The target was holo-[acyl-carrier-protein] synthase from Veillonellaceae.

Target sequence: MRCGIDIVQISRIEDMSMNHEKSLSRFFTEREIMYCRQRVRGQYASLAGIFAAKEAFFKALGTGFRKGKWTEVEIDHTDMGAPFFVFYGYYNQTAMALSGYMPALSISHDGDYAVAQVVWEIS

Starting nanobody, numbered sequentially along the chain: QLQLVESGGGLVQAGGSMRLSCAASGTIIDYDVGWHRQAPGKQRELVAKIYKTKPGYDDSVKGRFTISRDNTKNTVYLQMNSLKVEDTAVYYCAAVPSVNGDKIYWGQGTQVTVSS

This is the structural model for those sequences.
Amino acid sequence: MRCGIDIVQISRIEDMSMNHEKSLSRFFTEREIMYCRQRVRGQYASLAGIFAAKEAFFKALGTGFRKGKWTEVEIDHTDMGAPFFVFYGYYNQTAMALSGYMPALSISHDGDYAVAQVVWEIS
Amino acid sequence: QLQLVESGGGLVQAGGSMRLSCAASGTIIDYDVGWHRQAPGKQRELVAKIYKTKPGYDDSVKGRFTISRDNTKNTVYLQMNSLKVEDTAVYYCAAVPSVNGDKIYWGQGTQVTVSS
């Protein structure tokens, strides 16, 4: 069993979105950005939660971000709004080699902070 | 739980075409379903996946392979065109649930051999 947790300041993500727009595409997939923009009043909180989820995943992986791209770790949502991981490229290969189970993900936010927790059965 | 059965593999000449099928024992509508391959002495690698209506491909197969799904038949297809000797591998179907922390389901694999 592995875990990772990360806390992200929502205003930091807002600043990135407004002042460093190219940085958004470095960290977020087009689908993630589209999802967040549809949540007019919650878009930066949703982006911060997604960013925290990727950070929490890299912590649970145990190596941090080393190779590949941040966009190879994508967060999508069920019809009921529950978040889950979708992997591509290097991180898909790495995750599938490590475990026969997907990482579990939970995201929450309050005030100017978003938090994500990853719990991962390694077997 | 969910069982996956691959079919359609075999021997084909370079430049030829082949279609793989992955039949699931239950609904796959909420799954990210994909094809992985493993050549001798190499690690298993993603070839193509389809989540909802959005396909994704490894660069080595773009323009040559097409993934599609039929949710009414619980089946995912991989159309492989312009096959190369380098495509020789065991091809595995995988279903990744959209439910947090759940098991990834794998098929038993089907051999694809491309001869020159």

Every structure and binding outcome described here was computed by a model, and none was measured.

The first candidate, V96I+N100I, was less likely to bind than the starting design, by the model. Both positions lay in the binder's CDR3 loop, where V96 had rested against target M102, while N100 had touched target A104 and L105 and hydrogen-bonded to the L105 backbone. An isoleucine side chain could not make that bond, a possible cost, but the candidate had no reliable pose to check. The start remained the working design.

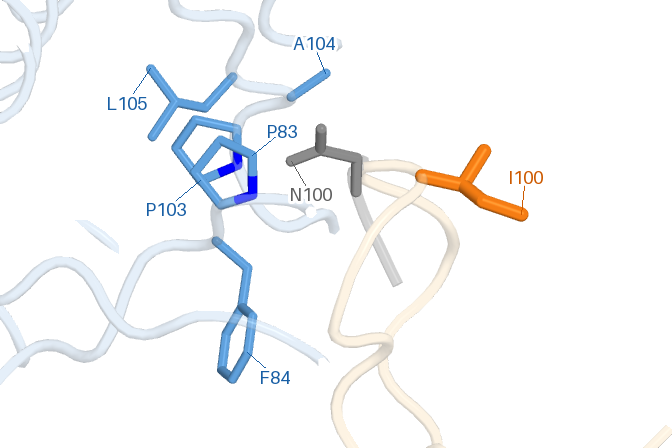
N100I near target A104 and L105, with the old side chain in gray, the new one in orange and target residues in blue. The close-ups each come from a single predicted structure, whose polar contacts are dashed; the description keeps to bonds found in a majority of the models.

With S98E+K103W, also in CDR3, predicted affinity decreased sharply. Binder S98 had lain against target F84, and binder K103 against target Y101. The model could not place this candidate with confidence, so a new charge beside an aromatic ring and the bulk of tryptophan both remained suspects.

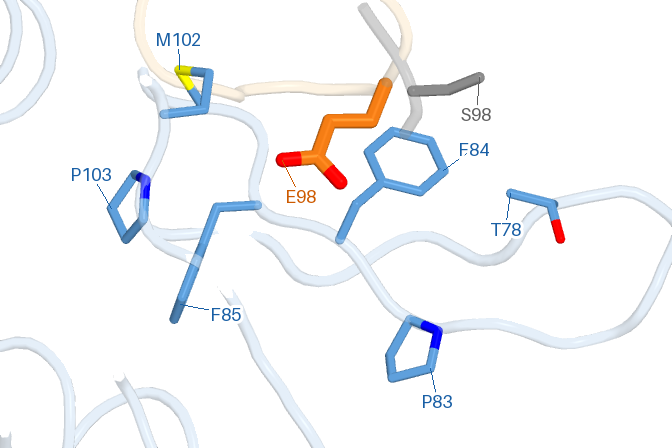
S98E, laid onto the working design's pose, near target T78, F84 and M102.

N100L+I104V made binding far less likely, by the model. In CDR3, I104 had nestled among target M96, G100, Y101 and M102, with a hydrogen bond between its backbone and that of G100. Valine offered less nonpolar surface to this patch, and leucine lacked the amide of binder N100. Either may have mattered, but the predicted complex was too uncertain to tell.

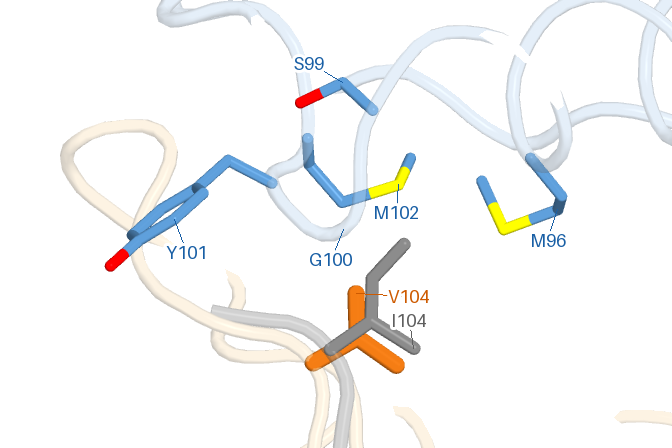
I104V among target M96, G100, Y101 and M102.

N100V+I104K changed the same positions and brought a large decrease in predicted affinity. No dependable pose emerged. Valine removed the side-chain bond to target L105, and lysine would have brought a charge between target M96 and M102, which seemed a poor match for two methionines.

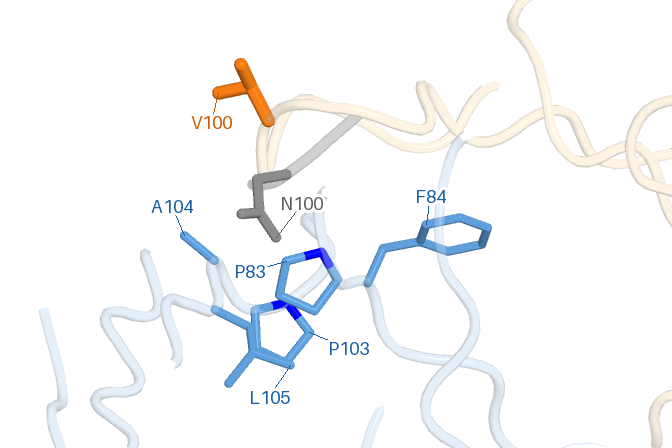
N100V near target P103, A104 and L105.

K54Y, in CDR2, left predicted affinity about the same. The lysine had sat close to another positive charge, target R31, whereas tyrosine lay against that arginine and hydrogen-bonded to it. The friendlier-looking contacts brought no clear gain, and the change was not kept.

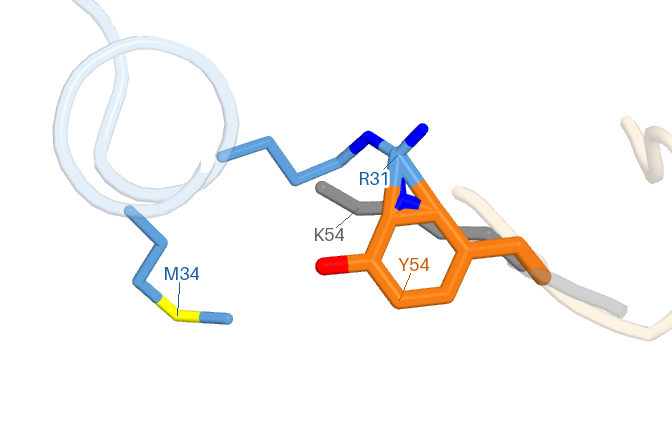
K54Y beside target R31 and M34, with the old binder laid onto the new pose.

The candidate with Y51F, another CDR2 change, was about as likely to bind as the working design, by the model. Tyrosine had leaned on target F84, and phenylalanine did the same while also reaching target T78. The hydroxyl therefore appeared dispensable, though the working design retained it.

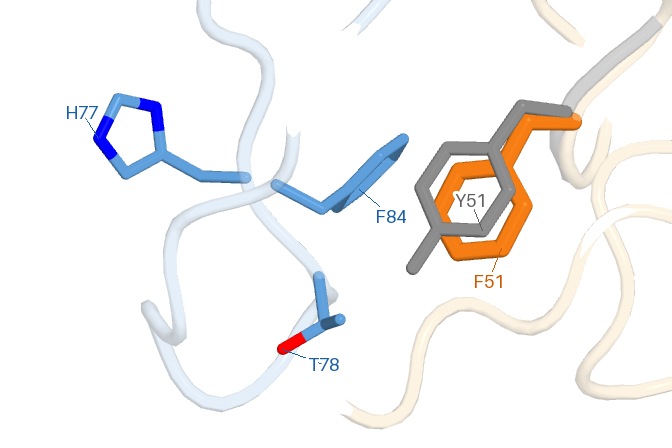
Y51F near target H77, T78 and F84, with the old binder laid onto the new pose.

Y51M greatly decreased predicted affinity. A flexible chain replaced the ring that had met target F84, and the model no longer settled on a binding mode. Since phenylalanine had been tolerated, this single change suggested that the position needed a broad aromatic ring, and that being nonpolar was not enough.

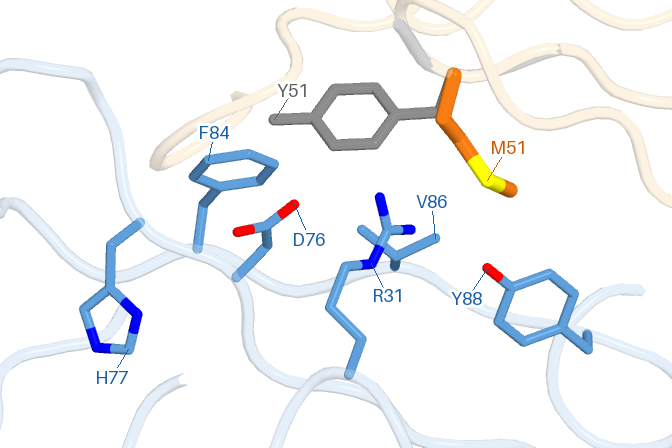
Y51M, laid onto the working design's pose, near target H77, F84 and V86.

For Y51F+K54R, predicted affinity was essentially unchanged. Binder F51 stayed on target F84, and R54 formed a salt bridge with target D76 while remaining near the like charge of target R31. Elsewhere, binder I104 lost touch with target Y101. Gains and losses may have offset each other, and neither change was adopted.

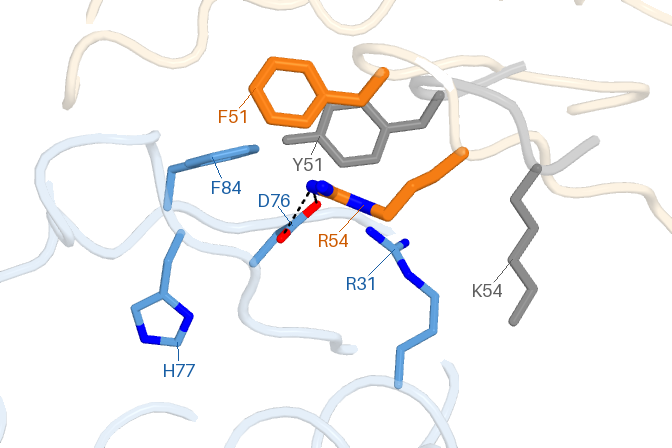
Y51F+K54R with target R31, D76, H77 and F84.

N100P+I104W gave a candidate that the model found less likely to bind. Proline could not reproduce the asparagine's bond to target L105, and tryptophan may have been too large for the isoleucine's place by target M96 and M102. Without a trustworthy pose, both explanations stayed tentative.

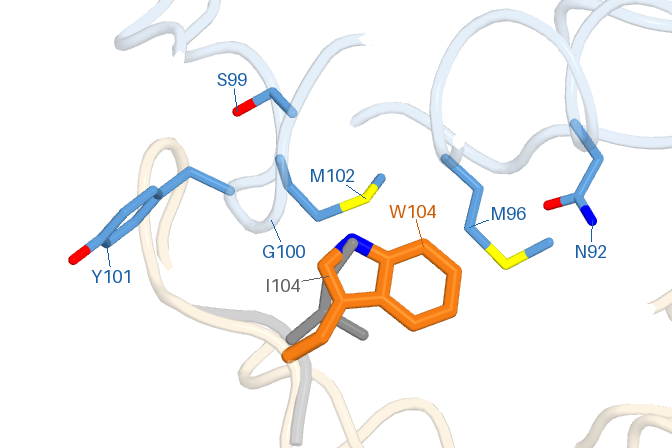
I104W near target N92, M96, G100 and M102.

With S98V, predicted affinity increased greatly. Serine had touched target F84, while valine reached both F84 and T78, suggesting that a small, branched, nonpolar group fitted this surface better. In CDR2, K54 gained a salt bridge to target D76, and the P55 backbone gained a hydrogen bond to target R31. Binder N100 drew away from target A104 and L105 and lost its hydrogen bond, which was evidently not essential here. This candidate became the working design.

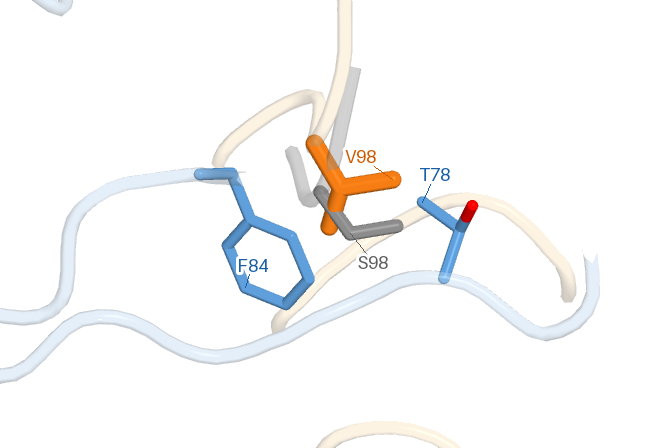
S98V beside target T78 and F84.

Built on that design, Y51F+Y57R was far less likely to bind, by the model, and had no credible pose. In CDR2, Y51 had been contacting target T78 and F84, while Y57 only grazed target Y88. The earlier tolerance of Y51F cast suspicion on the arginine, although the background had since changed and so faint a contact did not explain the loss.

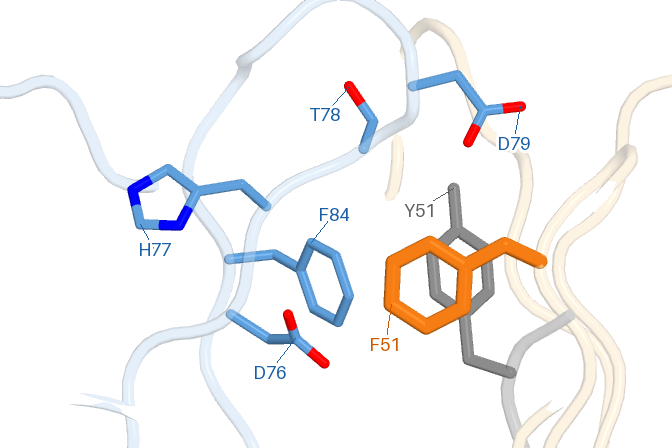
Y51F near target D76, T78, D79 and F84.

Y51H+I104H produced a steep decrease in predicted affinity. Binder Y51 had covered target T78 and F84, and I104 had fitted against target M96, G100 and M102. Histidine may have been too polar for either site, but the binder's placement was uncertain and the two effects could not be separated.

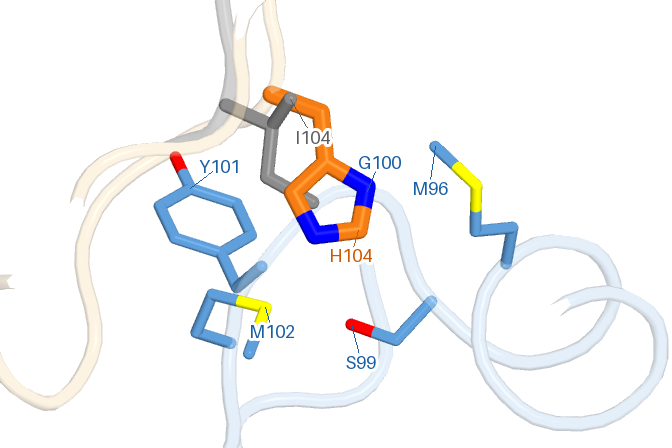
I104H among target M96, G100, Y101 and M102.

K54R+N100P made the nanobody more likely to bind, by the model. Arginine kept the salt bridge to target D76, added a hydrogen bond to the target H77 backbone, and lay along target R31 despite their like charges. Proline settled against target A104, which asparagine had only brushed, while binder D102 lost its backbone hydrogen bond to target M102. Either change could have supplied the gain, and both joined S98V in the working design.

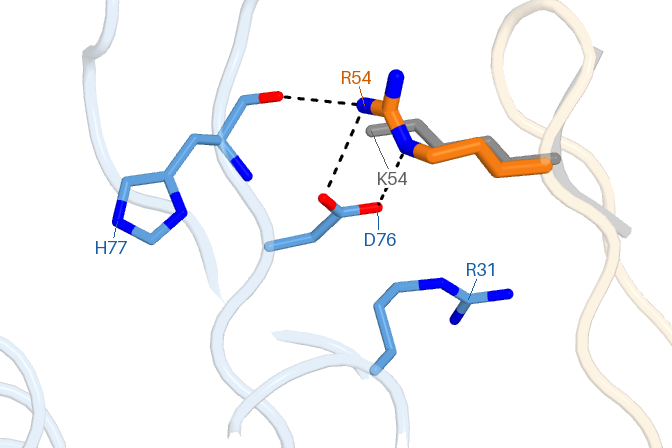
K54R with target R31, D76 and H77.

After V96A+D102G in CDR3, predicted affinity held roughly steady. Alanine still touched target M102, and glycine restored the backbone bond to that residue, where aspartate had merely skimmed target Y101. Binder I104 and W106 also regained contact with target Y101 and M96, respectively. These additions gave no net benefit, and the candidate was set aside.

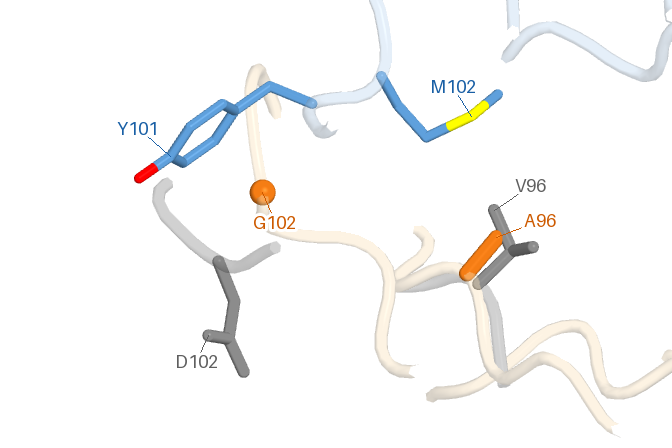
V96A+D102G beside target Y101 and M102.

V98Y+I104T decreased predicted affinity by a wide margin, and the model found no convincing arrangement for the complex. Tyrosine may have been too bulky for the valine's place against target T78 and F84. Threonine, smaller and more polar than isoleucine, may likewise have suited target M96 and M102 poorly.

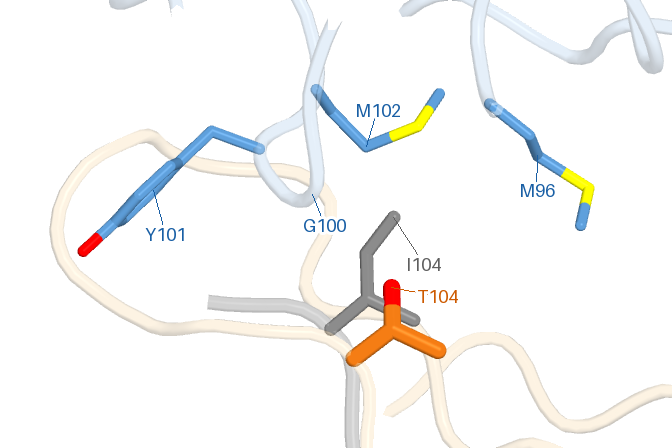
I104T among target M96, G100, Y101 and M102.

K49A+D102M left the binder much less likely to bind, by the model. In CDR2, K49 had pressed against target V86 near target R31, and alanine scarcely reached either. The new methionine made only glancing contact with target Y101 and M102. Binder R54 and P55 lost their previous contacts with target R31, although the R54 backbone now bonded to it. New contacts from binder D32 to target F84 and from the binder L46 backbone to target N92 did not compensate. Losing the long lysine may have unsettled CDR2, but that change was not tested alone.

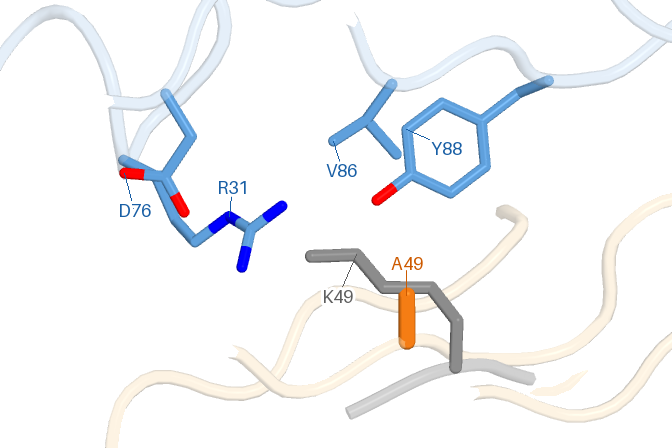
K49A near target R31, D76, V86 and Y88.

With V96I+D102G, predicted affinity increased. Isoleucine kept the contact with target M102 and glycine again formed the backbone bond to it, while binder P100 came away from target A104. The same glycine had brought no net gain alongside alanine, so the larger side chain at binder position 96 appeared to help, perhaps by covering the methionine more fully. Both changes entered the working design.

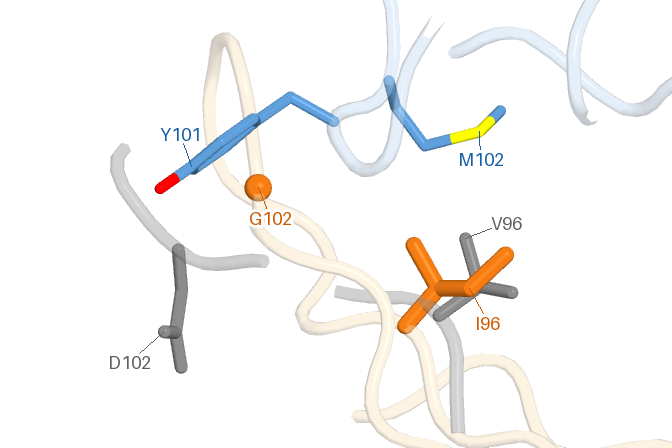
V96I+D102G beside target Y101 and M102.

The candidate with R54Y+G102V was far less likely to bind, by the model. Tyrosine still lay against target R31 but gave up the arginine's bonds to target D76 and H77, and binder P55 lost its bond to R31. Valine lost the backbone bond to target M102 and hardly met target Y101. Either set of losses could have outweighed the renewed contacts of binder P100 with target A104 and binder I104 with target Y101. Neither change was kept.

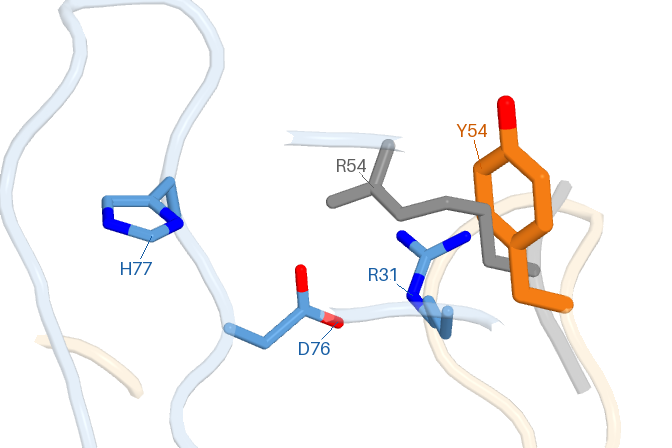
R54Y with target R31, D76 and H77.

The best design overall carried K54R+V96I+S98V+N100P+D102G. It had a confidently predicted interface and was far more likely to bind than the start, by the model.

Final sequence: QLQLVESGGGLVQAGGSMRLSCAASGTIIDYDVGWHRQAPGKQRELVAKIYKTRPGYDDSVKGRFTISRDNTKNTVYLQMNSLKVEDTAVYYCAAIPVVPGGKIYWGQGTQVTVSS

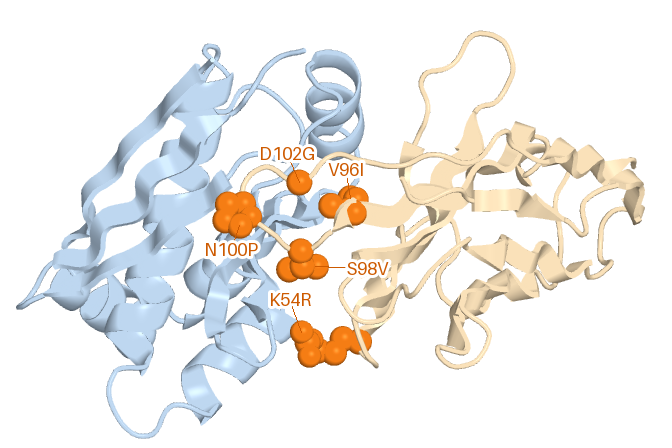
The whole final complex, with the target in pale blue, the binder in pale orange and the side chains that differ from the start as orange spheres.

Against this target, the predictions favored a nonpolar core on the binder: tyrosine or phenylalanine at 51 and a compact valine at 98 by target T78 and F84, isoleucine at 96 on target M102, and isoleucine at 104 on target M96 and M102. Backbone bonds from binder G102 and I104 secured CDR3, where proline was acceptable at 100 and K103 rested on target Y101. In CDR2, the favored design used long, positive side chains, with K49 and R54 pairing with target D76, and K52 with target D79. The predictions argued most directly against methionine at binder position 51. With less certainty, because these changes came in pairs, they also disfavored a charged or bulky residue at 98, shortening K49, arginine at 57, and every replacement tried for I104.